Student: The target is a Sel1 repeat family protein from an unclassified Idiomarina: MSRNDINQWQTDLLARVDSLIATLQQQPALTVESVDDKRPDQRPSVAKRAKYHYVKAAECYQDTPFRAAKHFRRAAMLGHSKSMRFLGQMYQTGEHLPQSDFHAFAWILLASKAGDSQASDMLDALKQRLTTVLIIAAARLAAERFEQMCDID

The starting nanobody, numbered sequentially along its chain, is: QVQLVESGGGLVQAGGSLRLSCAASGRTSGIFLMAWFRQAPGKEREFVAAVIGDDSTRYADSVKGRFTISRDNAKNTVFLQMNSLKPEDTAVYYCAAGTIGSRVERKESLDYWGQGTQVTVSS

The two are predicted to dock like this:
């Protein structure tokens, strides 16, 4: 397998990730309601569960910001693009999470690909603080998280 | 660089109502909360109300039940509906915005401030 074949395979994979993220962008936000997981066929939609955790993060941030970070992560893993951006910002600043430009970049890249236009402005600043090797590694982490998001129902 | 512009202040009789608005422009991607503060003559600037995230609200006890904070669908404009106004509500009202690290009980943690709008409640 030539180096050009490997590069084309990686480009094709990233294009598939971009297409799946664009599909997630088309899903509307839902009003958060109480979650009741008694029966699998009565479970709230992924978008509804994602919104629930986003609202919980906002509700508790001022009083219990570590619990809010947990809720942001749950919403982000359920595909909530704004939660990905705010979680990335928490990693970037070290607010109640260990400071990590690497994890910030991975989450903010996912937010941008999921249609959060405000996340795109943040990526350029983060690239200035990361090596090319770390940028590539963070993009691979973002793709792994996206695969995990696709498996959630 | 976020710029906040307040409007809607003015003179009103006690018992009356006013609606303030605050429009945010510029690089708003980092904003997690928007809030109203007020400063009466000779007093410290104090918290009034906030919208955190999209629609989570918090109010100072002194305005709870009388004031309502809300936001438009664009999420970059917030409103403060002030009902049952009292002379002690007379103040300059400031719009503020904060990032993830901002907390409403620490006004110095708020990253952006407007120029303020005067509200005067006559008896």
């Amino acid at each position: 397998m030539s180096r050009n074949d490997i590069n084309q395979w990686q480009t094709d994979l990233l294009a598939r990730v971009d297409s799946l993220i664009a599909t997630l962008q088309q899903q509307p936000a839902l009003t958060v309601e109480s979650v009741d997981d008694k029966r699998p066929d009565q479970r709230p939609s992924v978008a509804k569960r994602a919104k629930y955790h986003y609202v919980k993060a906002a509700e508790c941030y001022q009083d219990t910001p570590f619990r809010a970070a947990k809720h942001f992560r749950r919403a982000a893993m359920l595909g909530h693009s704004k939660s990905m951006r705010f979680l990335g910002q928490m990693y970037q600043t070290g607010e109640h999470l260990p400071q990590s430009d690497f994890h910030a970049f991975a989450w903010i890249l996912l937010a941008s690909k999921a249609g959060d236009s405000q996340a795109s402005d943040m990526l350029d600043a983060l690239k200035q603080r990361l090596t090319t090797v770390l940028i590539i590694a963070a993009a691979r982490l973002a793709a792994e998280r996206f695969e995990q998001m696709c498996d959630i129902d | 660089q976020v710029q906040l512009v307040e409007s809607g202040g003015g003179l009103v009789q006690a018992g009356g109502s006013l609606r303030l608005s605050c429009a945010a422009s510029g690089r708003t991607s980092g904003i997690f909360l928007m809030a109203w503060f007020r400063q009466a003559p000779g007093k410290e600037r104090e918290f009034v109300a906030a919208v955190i995230g999209d629609d989570s609200t918090r109010y100072a006890d002194s305005v709870k039940g009388r004031f309502t904070i809300s936001r438009d669908n664009a999420k970059n404009t917030v409103f403060l509906q002030m009902n049952s106004l009292k002379p002690e509500d007379t103040a300059v009202y400031y719009c503020a915005a904060g990032t993830i690290g901002s907390r409403v009980e620490r006004k110095e943690s708020l990253d952006y401030w407007g120029q303020g709008t005067q509200v005067t409640v006559s008896s």

Tutor: Every structure and change in binding discussed here is a computational prediction, not an observation.

Student: What does I31W in the binder's CDR1 do?

Tutor: It is predicted to be neutral, so the starting design remains the baseline. Isoleucine only grazes target F86, and tryptophan only grazes R85 and F86, so the added bulk finds little to hold.

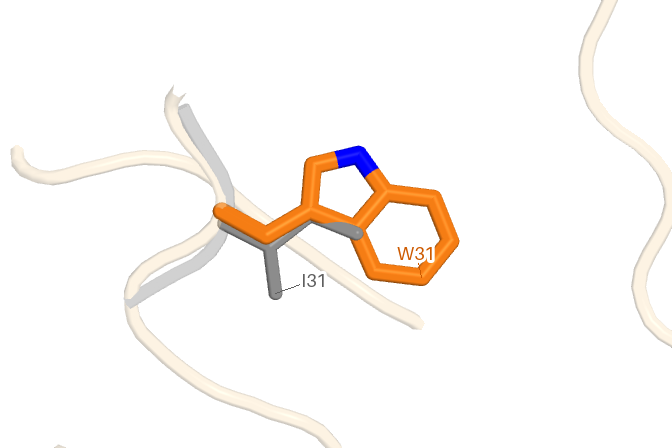
I31W, with no target residue near enough to draw; close-ups show old side chains in gray, new ones in orange and target residues in blue. In every panel, a dashed line is a polar contact in that particular model; the text counts only contacts that most of the models share.

Student: What about I100T in CDR3?

Tutor: This variant scores above the baseline and replaces it. Isoleucine rests against target Y61, F72, F86 and M90, with a backbone hydrogen bond to Y61. Threonine gives up F72 but keeps the rest, and hydrogen-bonds to target Q89 through both side chain and backbone. Binder G30 also gains a backbone bond to Q89. A small, partly polar residue seems to suit this spot, where a greasy patch meets a glutamine.

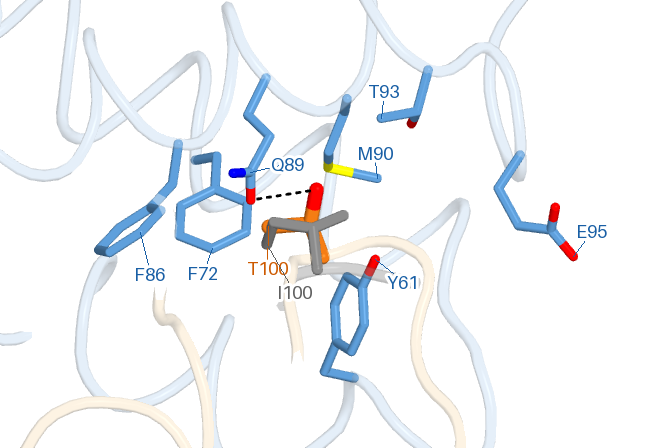
I100T with target Y61, F72, F86, Q89 and M90.

Student: And F32Y in CDR1 together with S56E in CDR2?

Tutor: The pair scores far below the baseline, and no reliable complex is predicted. Binder F32 sits among target A58, Y61, F72 and F86, where an added hydroxyl may be unwelcome. Binder S56 lies against target A58 and E59, where a glutamate could be repelled. Either mutation, or both, could be responsible.

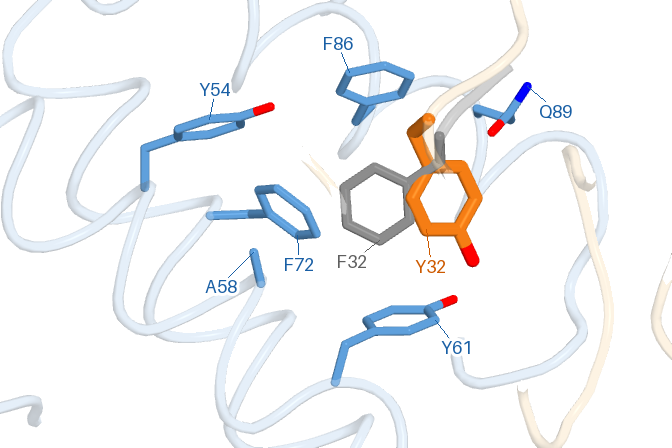
F32Y, laid onto the baseline pose, with target A58, Y61, F72 and F86.

Student: How do R27H in CDR1 and D55E in CDR2 fare together?

Tutor: They are superior by the score, and both enter the baseline. Arginine and histidine alike only skim target D121. Binder D55 has no stable contact, while the longer glutamate just reaches target K51 and V55. Attraction to the lysine might help, but such faint contacts explain little, and neither mutation can be credited alone.

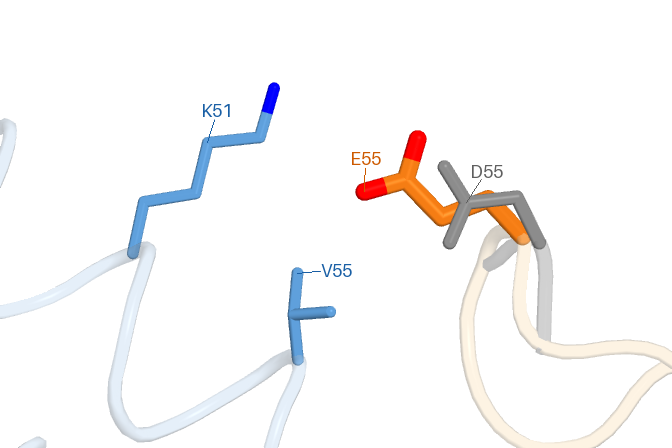
D55E with target K51 and V55.

Student: What happens with I52L in CDR2?

Tutor: It is predicted to be strongly deleterious, leaving the binder without a dependable placement. Isoleucine fits against target A58 and Q62. Leucine is just as large and greasy but branches farther from the backbone, which suggests that shape matters here.

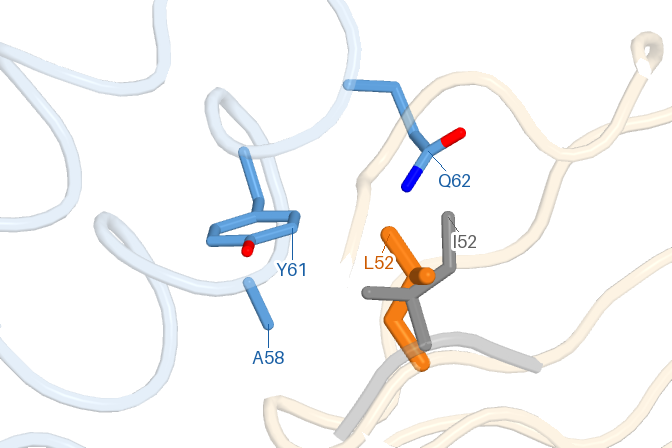
I52L, laid onto the baseline pose, with target A58, Y61 and Q62.

Student: Suppose CDR3 takes the reversion T100I?

Tutor: That scores below the baseline, so threonine stays. Isoleucine regains target F72 and still touches Q89, but loses both hydrogen bonds to it. Binder G30 and T99 lose their Q89 contacts too. This supports the idea that the polar links are worth more than extra hydrophobic contact.

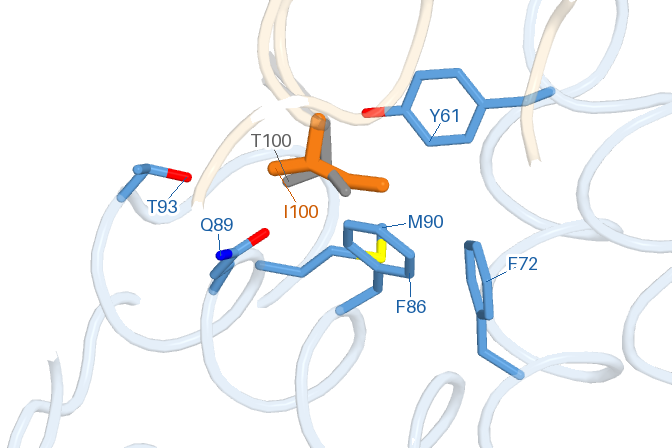
T100I with target Y61, F72, F86, Q89 and M90.

Student: What about G101Y, next door in CDR3?

Tutor: The variant is inferior by the score and is set aside. Glycine has only glancing contact with target Y61 and E95, whereas tyrosine leans on E95. The added contact does not explain the drop; perhaps a rigid ring is awkward in this part of the loop.

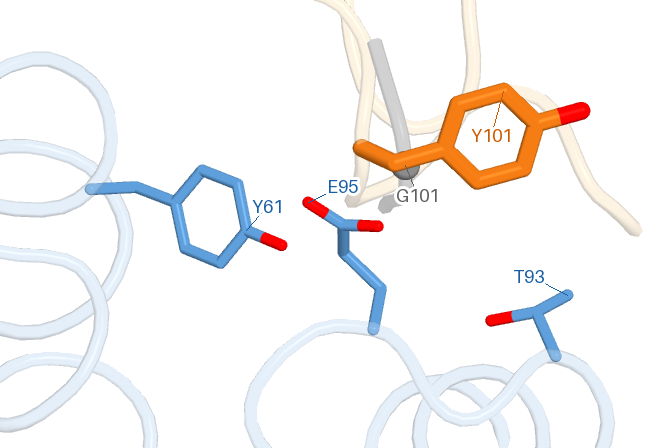
G101Y with target Y61, T93 and E95.

Student: And G30D in CDR1?

Tutor: It is predicted to be deleterious, so glycine stays. Aspartate keeps the backbone hydrogen bond to target Q89 but adds no contact, and binder S29 loses touch with target M122. The loop may need glycine's flexibility or its lack of bulk.

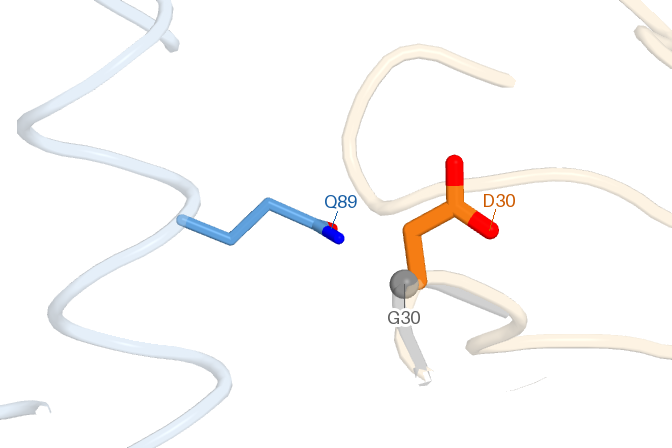
G30D with target Q89.

Student: Does S102K in CDR3 change anything?

Tutor: It scores level with the baseline and is not kept. Lysine retains serine's backbone hydrogen bond to target Q62 and adds one to Y61, while binder T100 loses its own to Y61. This position works through its backbone, which may be why the side chain matters little.

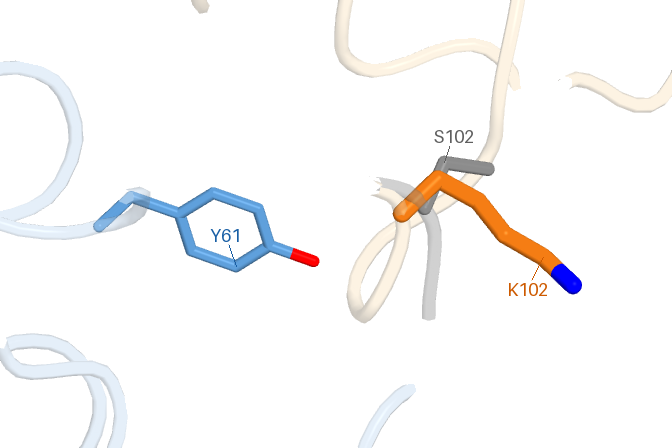
S102K with target Y61.

Student: How about S56F in CDR2 with T100F in CDR3?

Tutor: Together they are far inferior by the score. Binder F56 touches target A58 and E59, as serine does. Binder F100 reaches additionally to target F72 and E95 but forfeits the hydrogen bonds to Q89, and binder G30 and T99 lose Q89 as well. That echoes isoleucine at 100, though the ring at 56 may share the blame.

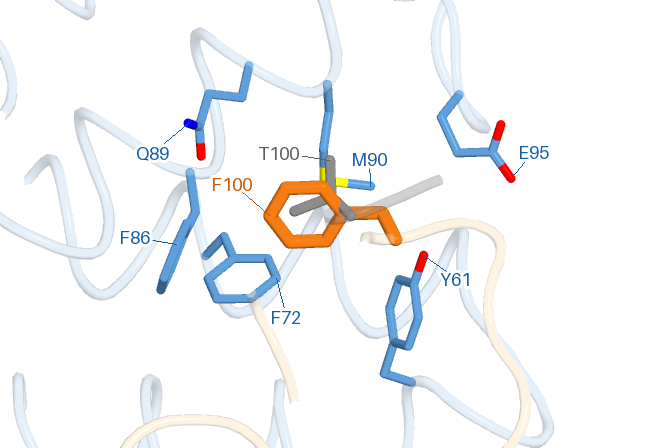
T100F with target Y61, F72, F86, Q89, M90 and E95.

Student: And D54E in CDR2 with T100S in CDR3?

Tutor: This variant falls far below the baseline in score. Glutamate preserves the salt bridge to target K82 and still touches target Y54, but loses aspartate's hydrogen bond to that tyrosine. Serine keeps the hydrogen bonds to target Q89 and adds one to the F86 backbone, yet no longer nestles against Y61, Q89 or M90. Aspartate's shorter reach and threonine's methyl may both matter, but the pair cannot separate them.

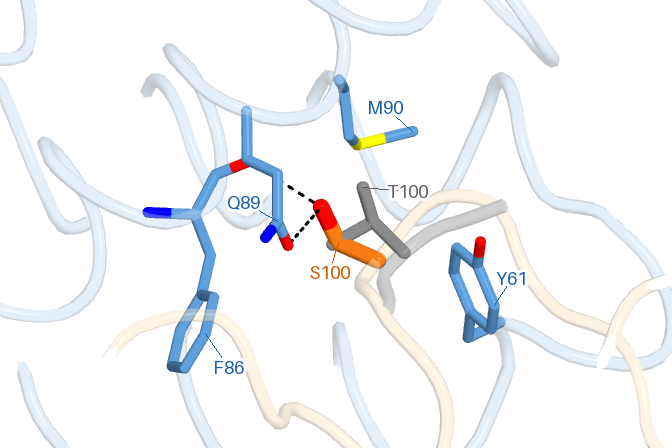
T100S with target Y61, F86, Q89 and M90.

Student: What does F32V do in CDR1?

Tutor: The prediction is strongly deleterious, with no trustworthy bound arrangement. Phenylalanine spans target A58, Y61, F72 and F86. Valine is hydrophobic too, but probably too short to fill that largely aromatic pocket.

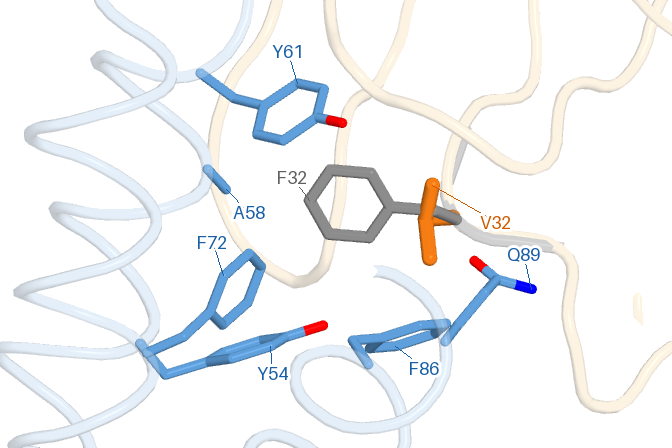
F32V, laid onto the baseline pose, with target A58, Y61, F72 and F86.

Student: And T28L, also in CDR1?

Tutor: The score hardly moves, and the baseline stands. Threonine and leucine both merely brush target Q118, so this edge position seems to offer little to a greasier side chain.

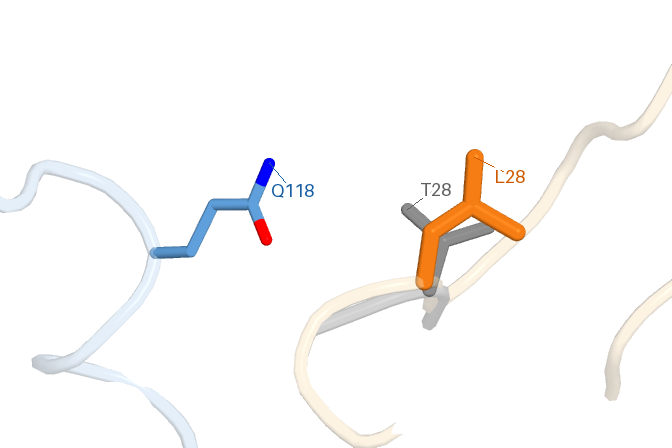
T28L with target Q118.

Student: What comes of G101M in CDR3?

Tutor: It is predicted to be neutral and is not carried forward. Methionine settles against target T93 and E95, going beyond glycine's faint contacts, while binder S56 loses target A58 and E59. Gains and losses may cancel. Since tyrosine scores lower here, a flexible chain seems easier to accommodate than a ring.

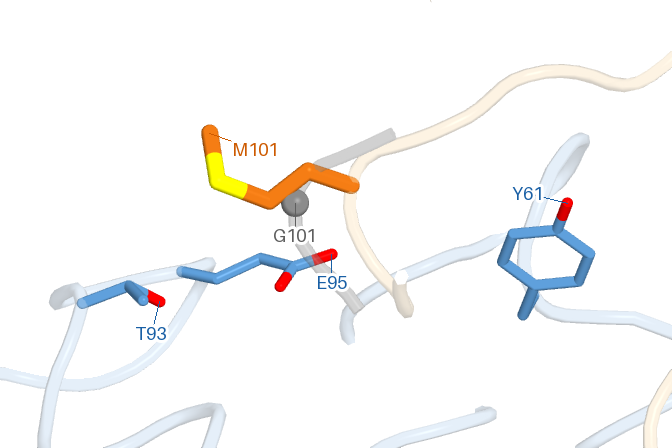
G101M with target Y61, T93 and E95.

Student: How does D54S in CDR2 fare?

Tutor: It scores far below the baseline, and the predicted complex becomes uncertain. Aspartate forms a salt bridge with target K82 and both touches and hydrogen-bonds to target Y54. Serine is shorter and uncharged, so it likely gives up an anchor. Charge may not be the whole story, since the variant containing glutamate also does poorly.

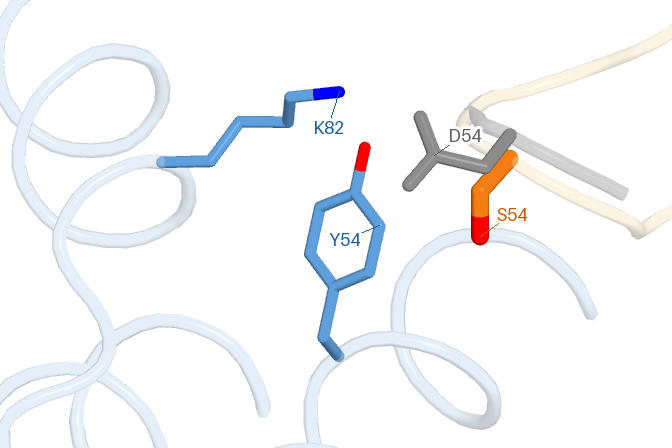
D54S, laid onto the baseline pose, with target Y54 and K82.

Student: What about R103F in CDR3?

Tutor: It is predicted to be beneficial and becomes the baseline. Arginine hydrogen-bonds to target Y61 and H96 and lies along Y61 and Q62. Phenylalanine sacrifices those bonds but presses against Y61, Q62, P65 and H96. Tyrosine, proline and histidine offer ring surfaces, which plausibly suit an aromatic partner better than a charged one.

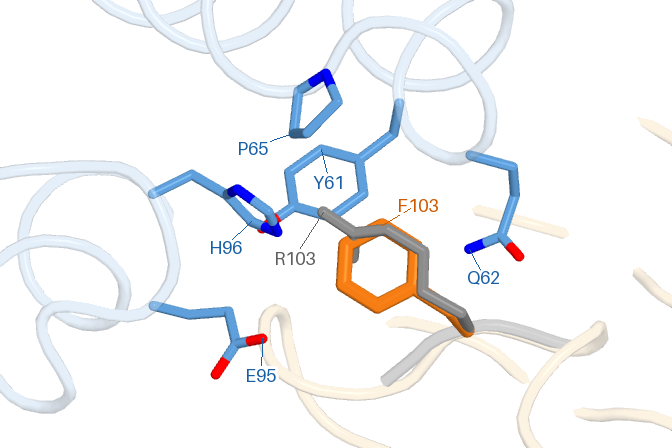
R103F with target Y61, Q62, P65, E95 and H96.

Student: Which design is best overall?

Tutor: The one carrying R27H, D55E, I100T and R103F, which scores far above the start and has a confidently predicted interface: QVQLVESGGGLVQAGGSLRLSCAASGHTSGIFLMAWFRQAPGKEREFVAAVIGDESTRYADSVKGRFTISRDNAKNTVFLQMNSLKPEDTAVYYCAAGTTGSFVERKESLDYWGQGTQVTVSS

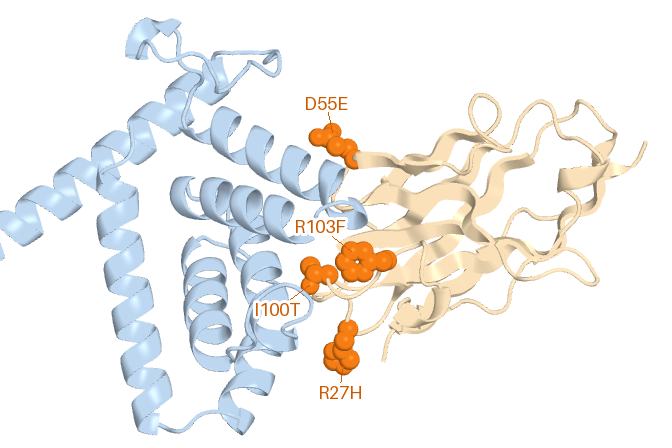
The final complex, with the target pale blue, the binder pale orange and side chains that differ from the start as orange spheres.

Student: So what does this target want from a binder?

Tutor: The predictions favor a hydrophobic center with well-placed polar contacts around it. Binder F32 fills the pocket of target A58, Y61, F72 and F86, and binder I52 supplies a beta-branched shape against A58 and Q62. Binder D54 provides a short acid for target K82 and Y54. At binder position 100, threonine combines hydrophobic contact with hydrogen bonds to target Q89, and at 103 an aromatic ring suits target Y61, P65 and H96.

Backbone hydrogen bonds from binder G30 to target Q89, and from binder S102 and V104 to target Q62, support this core. Binder R58 and R106 form salt bridges with target D63 and E95, though neither is varied. H27 and E55 are favored only as a pair.

The predictions disfavor shrinking binder F32, changing the branching at 52, removing the acid at 54, and placing isoleucine at 100, aspartate at 30 or tyrosine at 101. Larger residues at 56 are suspect, but appear only alongside other mutations. The substitutions tried at 28, 31 and 102 bring no predicted gain.